User: The target is a bacterial carbonic anhydrase: MMLSCTNSVRALRGALLSSLLLAANAYAADDAHWGYDQTVSPEHWGELPGDAICAQGVAQSPIALVTAGAAHPQLEVPRFHYATSRVRMLNTGHTVQFTYDNGSTVRVGGNEYKLAQFHFHTPSEHTKDGVEYPLELHLVHTDANGTPALVVGVLIEEGAVNAALFTAFRHLPRHMGEESSPAGALINASALLPHDKAFFQYAGSLTTPPCTQGLQWYVLKQPIQMSDAQIAAFERLPHLNPNNRPLQPLNGRTVSVHSGR
The starting nanobody, numbered sequentially along its chain, is: QVQLQESGGGLVQAGGSLRLSCAASGIISSSTVTAWYRQTPGKQRERIAIIYIDGGTEYVDSVKGRFTISRDDAKNTMYLQMNSLIPEDTAVYYCNLKQITWLGLEEFWGRGTQVTVSS

Modelled complex:
């Protein structure tokens, strides 16, 4: 028997006193515990209530991206329209997440998706032609209903200092639930995209519980760079290394490659 | 909606102790960050103690060693034990609770309780 211990029950004792507050519209009482280590590691995620698709889903992410044999269909090219945002970091216990200011979008064909946040995994979640990278960045976009719908993945290799992340990576929040918003720090997510916009595209999922399927993935082929020191700064965060989900079966899905043009 | 209610404030002589309590009600996540703030007239509200979700604590230097933040998850109550009080500790004390959402932190405040330390 898997003992998945969580502190999810602590909220319920106060609910009776708050019945006049329409608390029924806020569903935060019973978070199941999941993680990357030991009894809460990815092979156990499907055992959690509501998360069965993590084990049973056939269109899961991440995957091994293989250039040879990829399809080359006509595709709508993502058009990025990212404005500058304040740096607002949160240690979620599973990653460091940058909440993005409203007004930034990606358009794919007739559909517009709003950039809500970006976050990191170490090592990378996707592999490209057999290569695992030190980090992977996920730019998470929502549909008109505010539901995650499209993720842009960016692979990160060791190299030059990443100027766009310089200030942020010197102030990474270390505690679960810790926020960090360095005074005057700004970032534009356009600076986190490689110059070459060639991409892999496939239908996948969230890479964490609840592992929801139906997401459109765009993984840019060209990595961006971070210095040794920047990579190490993330890798040394307590309990966040590793935070990559294992590769999932392709299960006959089409992976497409496009020049980005 | 989460609601927070402080209690335990009042008048105390220098050198004395008080224990502040903050009861939380409503639908509360299992993973919360809890803190105590204080505010004197004419100054901005200052965070003086925090417990992160992982149990790590931090204090401002002016209270370190004298104040202890704690929480009782079963009762949805957080505490500030204040020992060796000095007149400079006179302030309105506020409890603060934050919970993680997929987009960031959602923040809630108590109404505050007055602590007055007489010399």
């Amino acid at each position: 028997m898997m003992l998945s211990c969580t502190n999810s029950v602590r909220a319920l004792r106060g609910a009776l006193l708050s019945s006049l507050l329409l608390a029924a519209n806020a569903y935060a009482a019973d978070d199941a515990h999941w993680g990357y280590d030991q009894t809460v590691s990815p092979e156990h995620w499907g055992e959690l209530p509501g998360d069965a698709i993590c084990a049973q889903g056939v269109a899961q992410s991440p995957i091994a991206l293989v250039t040879a044999g990829a399809a080359h269909p006509q595709l709508e090219v993502p058009r990025f329209h990212y404005a500058t945002s304040r740096v607002r970091m949160l240690n979620t216990g599973h990653t460091v997440q940058f909440t993005y200011d409203n007004g930034s979008t990606v358009r794919v064909g007739g559909n517009e998706y709003k950039l809500a946040q970006f976050h990191f995994h170490t090592p990378s979640e996707h592999t490209k032609d057999g290569v695992e990278y030190p980090l992977e960045l996920h730019l998470v976009h929502t549909d008109a209903n505010g539901t995650p719908a499209l993720v842009v993945g960016v692979l990160i290799e060791e190299g030059a200092v990443n100027a766009a992340l310089f200030t942020a990576f010197r102030h990474l929040p270390r505690h679960m639930g810790e926020e960090s918003s360095p005074a005057g720090a700004l970032i534009n997510a356009s600076a986190l995209l490689p110059h070459d916009k060639a991409f892999f595209q496939y239908a996948g999922s969230l890479t964490t519980p609840p592992c929801t399927q139906g997401l459109q993935w765009y993984v840019l082929k060209q990595p961006i760079q971070m210095s040794d020191a920047q990579i190490a700064a993330f890798e040394r965060l307590p309990h966040l290394n590793p935070n990559n989900r294992p590769l999932q079966p392709l299960n006959g899905r089409t992976v497409s490659v496009h020049s980005g043009r | 909606q989460v609601q927070l209610q402080e209690s335990g404030g009042g008048l105390v002589q220098a050198g004395g102790s008080l224990r502040l309590s903050c009861a939380a009600s409503g639908i509360i996540s299992s993973s919360t960050v809890t803190a105590w703030y204080r505010q004197t007239p004419g100054k901005q509200r200052e965070r003086i103690a925090i417990i992160y979700i992982d149990g790590g604590t931090e204090y401002v230097d002016s209270v370190k060693g004298r104040f202890t933040i704690s929480r009782d998850d079963a009762k949805n109550t957080m505490y500030l034990q204040m020992n060796s009080l000095i007149p400079e500790d006179t302030a309105v004390y506020y409890c603060n609770l934050k919970q993680i959402t997929w987009l960031g932190l959602e923040e809630f405040w108590g109404r505050g309780t007055q602590v007055t330390v007489s010399s």

Model: Every structure and effect described here is computed by a prediction model rather than measured.

User: Do glycine 56 to arginine, glutamine 99 to glycine and glycine 104 to phenylalanine leave predicted binding intact?

Model: No, they severely impair it, and the model cannot place the binder reliably. Gly56 in CDR2 grazes the target's His175, Gln99 in CDR3 has no stable partner, and Gly104 skims the target's Leu90, Gln97 and Thr99. Bulky replacements for the glycines may crowd the interface, but no mutation can be singled out. The starting design stays.

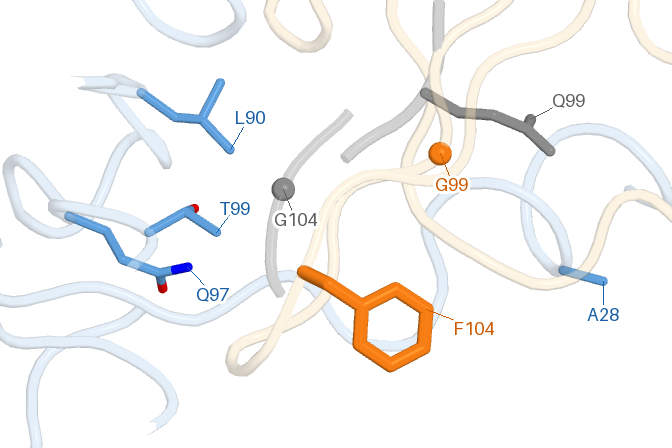
Glycine 104 to phenylalanine and glutamine 99 to glycine near the target's Leu90, Gln97 and Thr99, with old side chains gray, new ones orange and target residues blue. Dashes in these pictures mark polar contacts in a single prediction; the text goes by what most predictions agree on, which may be fewer bonds.

User: What consequence do glycine 26 to arginine and isoleucine 28 to valine have?

Model: Essentially none; predicted binding is about the same. The pose shifts, but neither CDR1 position holds a steady target contact before or after, which may explain the tolerance. Neither mutation is kept.

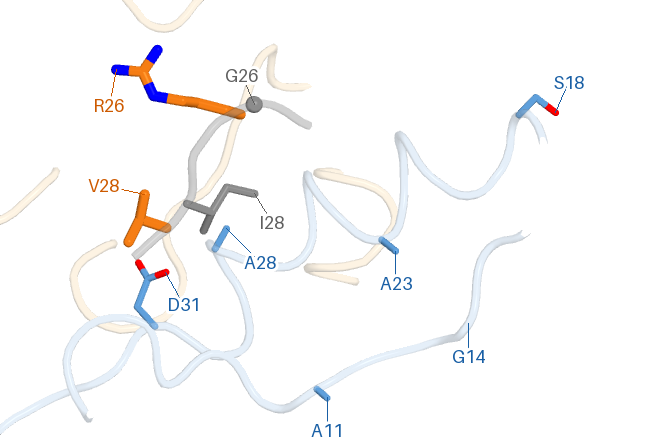
Glycine 26 to arginine and isoleucine 28 to valine, with the target's Ser18, Ala23 and Ala28.

User: Do serine 31 to aspartate and threonine 32 to tyrosine disrupt the modelled association?

Model: No, they are predicted to promote it. In CDR1, Ser31 only brushes the target's Met176, whereas Asp31 packs against it in a shifted pose. Position 32 has no lasting contact either way. The closer packing may help, though the mutations' effects cannot be separated. Both carry forward in the best design so far.

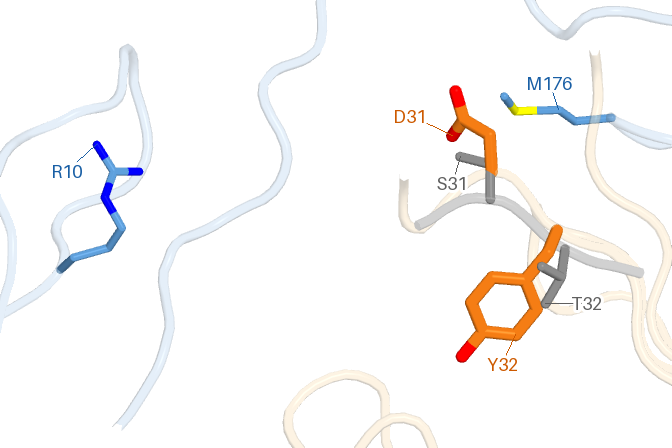
Serine 31 to aspartate and threonine 32 to tyrosine, with the target's Arg10 and Met176.

User: In which direction does aspartate 54 to glycine push predicted binding?

Model: Sharply downward, with no dependable pose, so it is dropped. Asp54 in CDR2 hydrogen-bonds to the target's loop residue His175 and packs against it. Glycine removes the carboxylate and loosens the backbone. As this is the only mutation, Asp54 looks like an anchor.

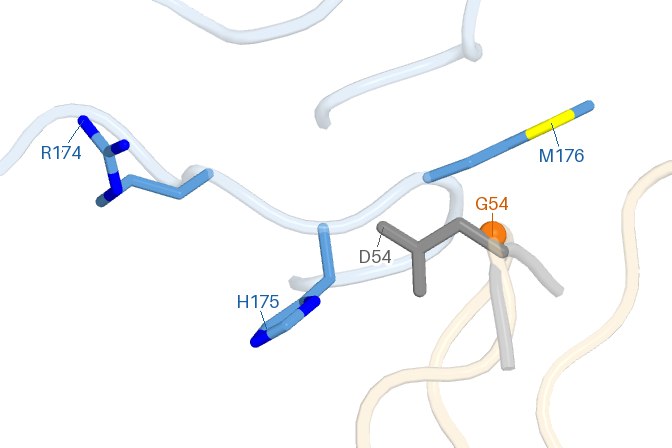
Aspartate 54 to glycine, laid onto the earlier pose, beside the target's Arg174, His175 and Met176.

User: Do aspartate 54 to isoleucine and glycine 104 to leucine preserve predicted binding?

Model: No, it falls far below the best design so far, and the pose becomes uncertain. Isoleucine offers bulk but no side-chain hydrogen bond to the target's His175, while leucine may crowd the target strands beside position 104. Either could be responsible, and neither is kept.

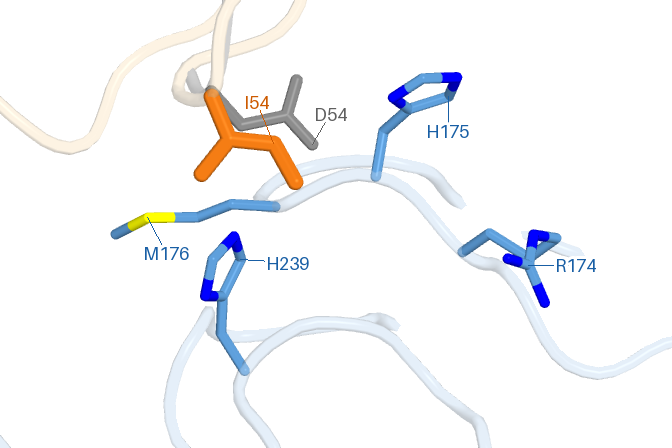
Aspartate 54 to isoleucine, overlaid on the earlier pose, near the target's His175 and Met176.

User: What does valine 33 to alanine do?

Model: Predicted binding becomes much weaker, with no reliable placement. Val33 in CDR1 rests on the target's Gly177. Since glycine has no side chain, the binder probably has to supply the bulk there, and alanine may be too short. Val33 stays.

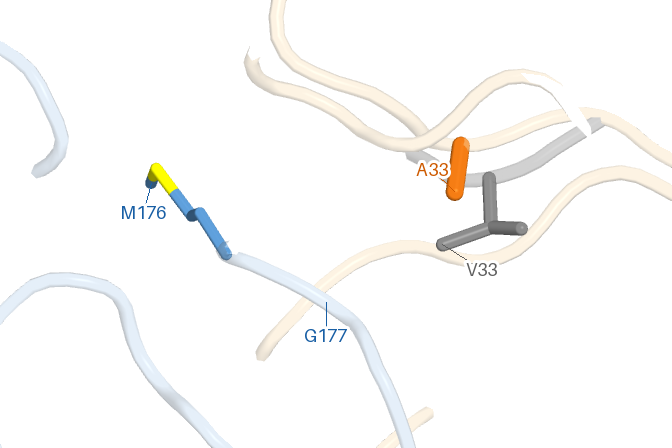
Valine 33 to alanine beside the target's Met176 and Gly177.

User: Do serine 29 to threonine, serine 30 to glycine and isoleucine 100 to valine disrupt the modelled association?

Model: No, predicted association improves. Position 29 has no steady partner either way. Gly30 gives up serine's hydrogen bond to the target's Asp31 and just grazes its Arg10 and Ala32. In CDR3, the shorter Val100 keeps the target's Thr92 but loses Met176.

As the pose shifts, the binder gains packing elsewhere: Ile53 on Gly177, Asp54 on Met176 and Leu103 on Ala116. That may outweigh the losses, though no single mutation earns the credit. All three join the best design so far.

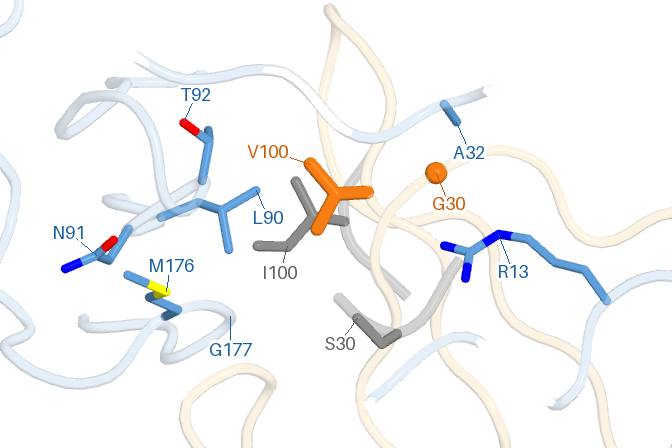
Isoleucine 100 to valine and serine 30 to glycine, with the target's Ala32, Thr92 and Met176.

User: Which way does threonine 101 to isoleucine move predicted binding?

Model: Upward, and it is carried forward. Neither side chain touches the target steadily, so the effect seems indirect, perhaps through the shape of CDR3. The pose shifts, and the binder's Leu103 trades its backbone hydrogen bond to the target's Thr99 for packing against Thr99 and Gln117.

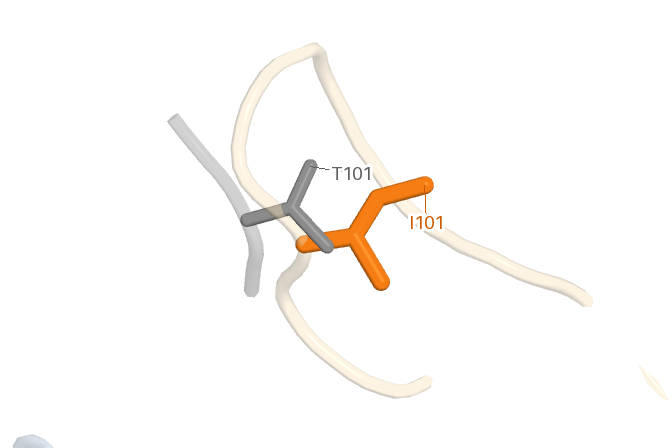
Threonine 101 to isoleucine, with no target residue close enough to draw.

User: Do glycine 30 to phenylalanine and glycine 104 to serine leave predicted binding intact?

Model: No, they greatly impair it and leave no trustworthy pose. Gly30 now lacks a steady contact, and Gly104 lightly touches the target's Leu90 and Gln97. Phenylalanine may not fit, or CDR3 may need a backbone shape that glycine allows. Both glycines stay.

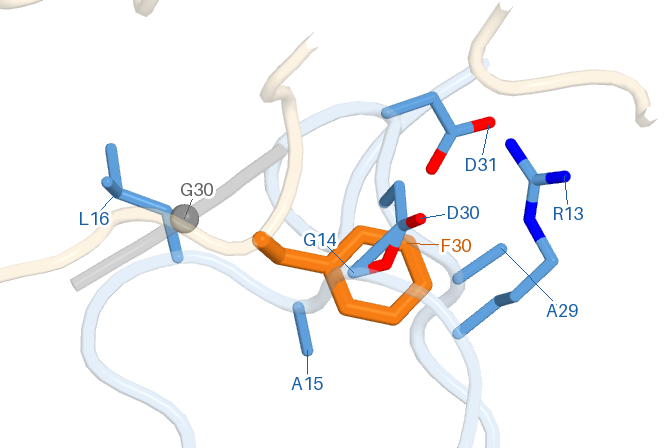
Glycine 30 to phenylalanine, laid onto the earlier pose, near the target's Arg13, Ala29 and Asp30.

User: What follows from glycine 30 to glutamate, tyrosine 52 to serine and glycine 104 to alanine?

Model: Binding is predicted to be far weaker, and the pose is unresolved. Tyr52 in CDR2 lies against the target's His175 and Glu178, and serine cannot replace that broad aromatic surface. This is a plausible cause, but two glycines also change. None of the mutations is kept.

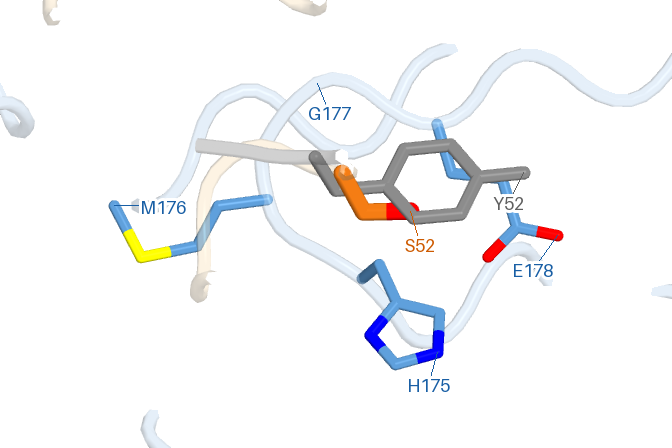
Tyrosine 52 to serine, overlaid on the earlier pose, beside the target's His175 and Glu178.

User: Do glycine 30 to asparagine, aspartate 31 to histidine and aspartate 54 to valine disrupt the modelled association?

Model: Yes, severely, and no convincing complex is predicted. The binder's Asp31 now sits near the target's Asp30, so removing that like charge could in principle help. However, Asp54 hydrogen-bonds to the target's His175 and the backbone of Met176, which valine's side chain cannot do. That loss fits the earlier results at position 54, although positions 30 and 31 may contribute. All three are dropped.

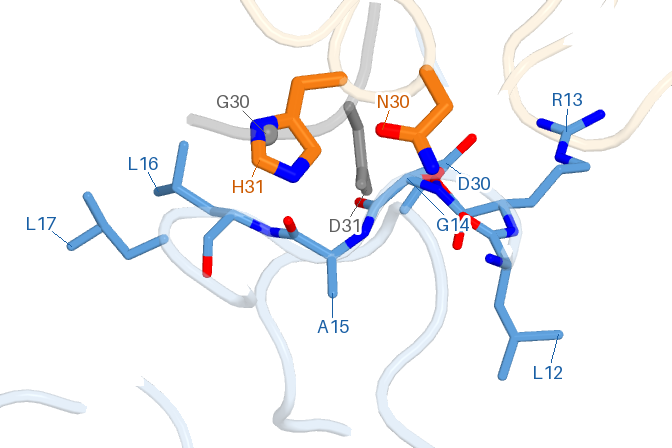
Aspartate 31 to histidine and glycine 30 to asparagine, laid onto the earlier pose, near the target's Arg13, Leu16 and Asp30.

User: In which direction do threonine 29 to valine, aspartate 31 to leucine and glycine 104 to threonine push predicted binding?

Model: Steeply downward, with no credible pose, so they are discarded. Thr29 has no steady contact to lose, and leucine removes the charge near the target's Asp30. Suspicion falls on the binder's Gly104, since every replacement so far accompanies a large drop, though always alongside other mutations.

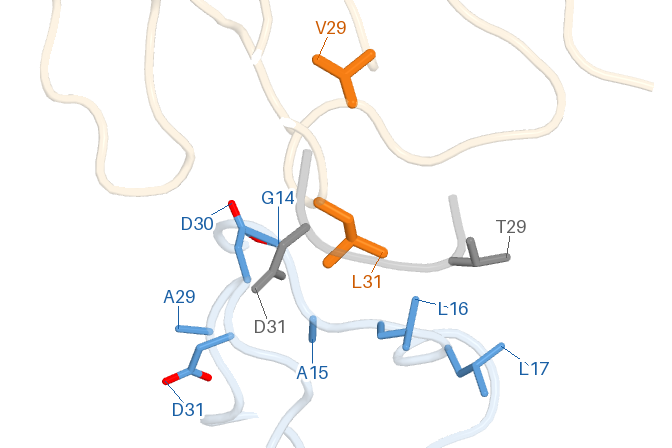
Aspartate 31 to leucine and threonine 29 to valine, overlaid on the earlier pose, near the target's Ala29 and Asp30.

User: Does predicted binding survive threonine 29 to leucine, aspartate 31 to serine and glycine 56 to asparagine?

Model: No, it is much worse, and the placement is unreliable. Thr29 has no stable partner, Ser31 restores the starting residue, and Gly56 only skims the target's His175. These contacts do not explain the drop, although CDR2 may need glycine's flexibility. The best design so far stands.

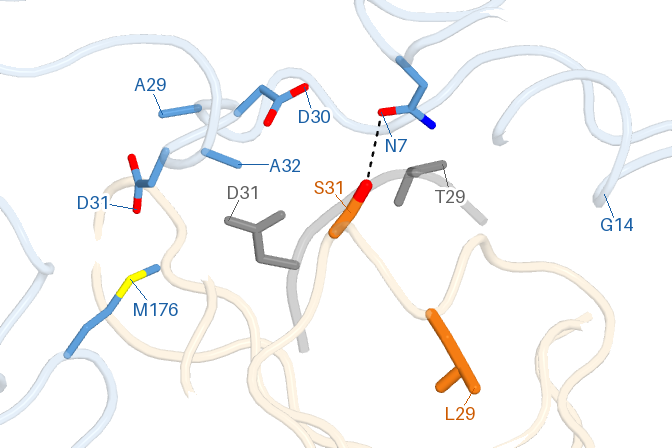
Aspartate 31 to serine and threonine 29 to leucine, with the target's Asp30 and Met176.

User: What consequence do isoleucine 28 to valine, leucine 103 to threonine and leucine 105 to alanine have?

Model: Predicted binding weakens greatly, with no settled pose. In CDR3, Leu103 covers the target's Thr99, Ala116 and Gln117, while Leu105 lies on its Leu90 and Glu179. Smaller side chains probably leave this strand surface poorly packed. Val28 is tolerated in an earlier design, making the leucine losses the likelier cause. Nothing is carried forward.

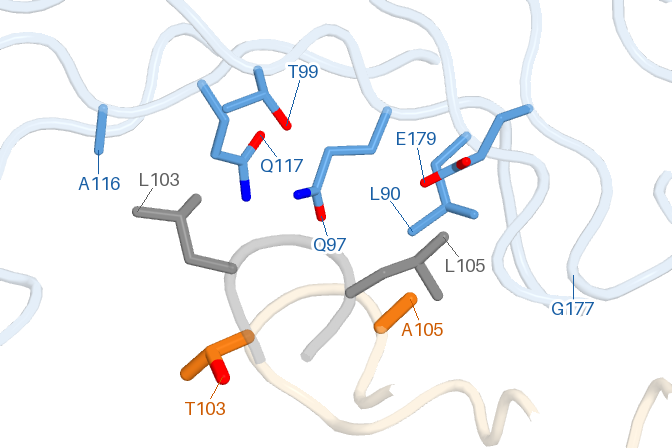
Leucine 103 to threonine and leucine 105 to alanine, with the target's Leu90, Thr99, Ala116 and Glu179.

User: Do isoleucine 53 to lysine, glycine 55 to glutamate and leucine 103 to proline disrupt the modelled association?

Model: Yes, the prediction is far worse and gives no firm pose. Ile53 packs on the target's Met176 and shares a backbone hydrogen bond with it, while Gly55 has no steady contact. Lysine brings charge to a nonpolar contact, and proline may bend CDR3 and sacrifice Leu103's packing. The causes cannot be separated, and none of the mutations is kept.

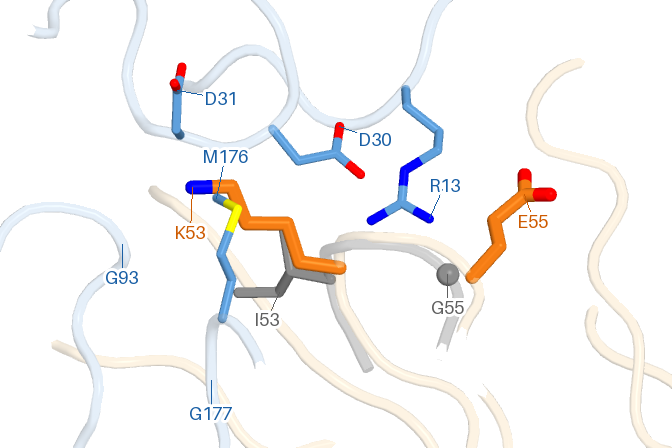
Isoleucine 53 to lysine and glycine 55 to glutamate, laid onto the earlier pose, near the target's Met176 and Gly177.

User: Which way does valine 100 to isoleucine move predicted binding?

Model: It stays about where it is. Val100 now only grazes the target's Thr92, and isoleucine packs against it. Meanwhile the pose shifts, and the binder's Trp102 gains the target's Gln117 but loses Ala116 and Thr142. These changes may cancel out, and Val100 stays.

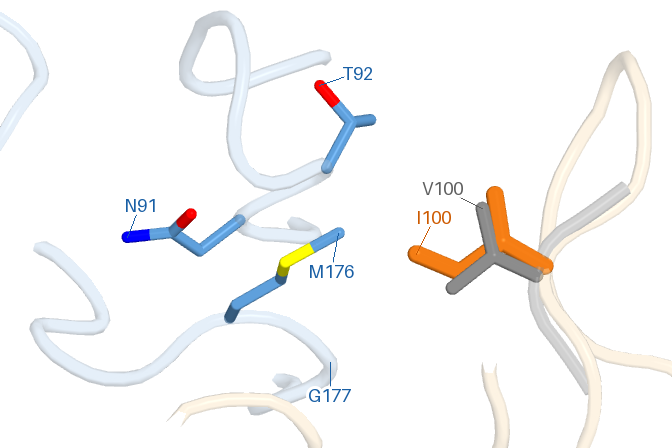
Valine 100 to isoleucine beside the target's Thr92 and Met176.

User: Which design is best overall?

Model: The one combining Thr29, Gly30, Asp31, Tyr32, Val100 and Ile101. It has a confidently modelled interface and is predicted to bind far better than the start: QVQLQESGGGLVQAGGSLRLSCAASGIITGDYVTAWYRQTPGKQRERIAIIYIDGGTEYVDSVKGRFTISRDDAKNTMYLQMNSLIPEDTAVYYCNLKQVIWLGLEEFWGRGTQVTVSS

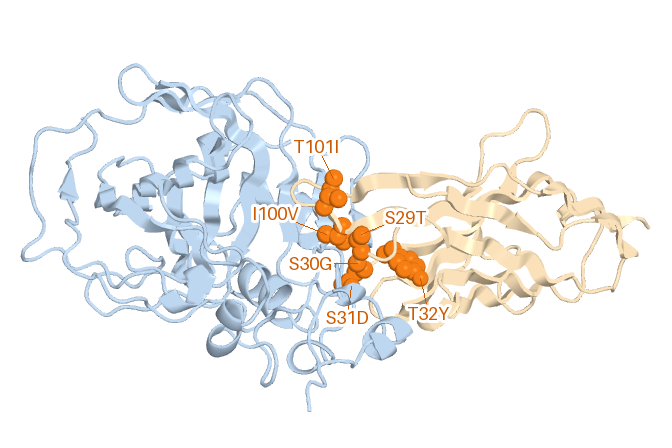
The final complex, with the target pale blue, the binder pale orange and side chains that differ from the start as orange spheres.

User: What does this target want from a binder?

Model: The predictions favor a grip on two patches. Along the target's His175 to Glu179, the binder needs a hydrogen-bonding side chain like Asp54 and enough nonpolar bulk at Val33, the two positions best supported by single mutations. Aromatic Tyr52 and aliphatic Ile53 add packing, and Lys98, never mutated here, forms a salt bridge with the target's Glu179.

On the strands bearing the target's Leu90, Gln97, Thr99 and Ala116, the models favor large hydrophobic side chains: the binder's Leu103, Leu105 and the untested Trp102, whose backbone also hydrogen-bonds to Gln97. Binder position 100 accepts valine or isoleucine, and isoleucine beats threonine at 101 without a steady contact.

The predictions argue against replacing Asp54 or shrinking Val33. Less certainly, since the evidence comes from combined mutations, they disfavor trimming Tyr52 or the CDR3 leucines and replacing Gly30, Gly56 or Gly104. Like charges remain between the binder's Asp31 and the target's Asp30, and between the binder's Glu58 and the target's Glu178, but no design here shows that removing them helps.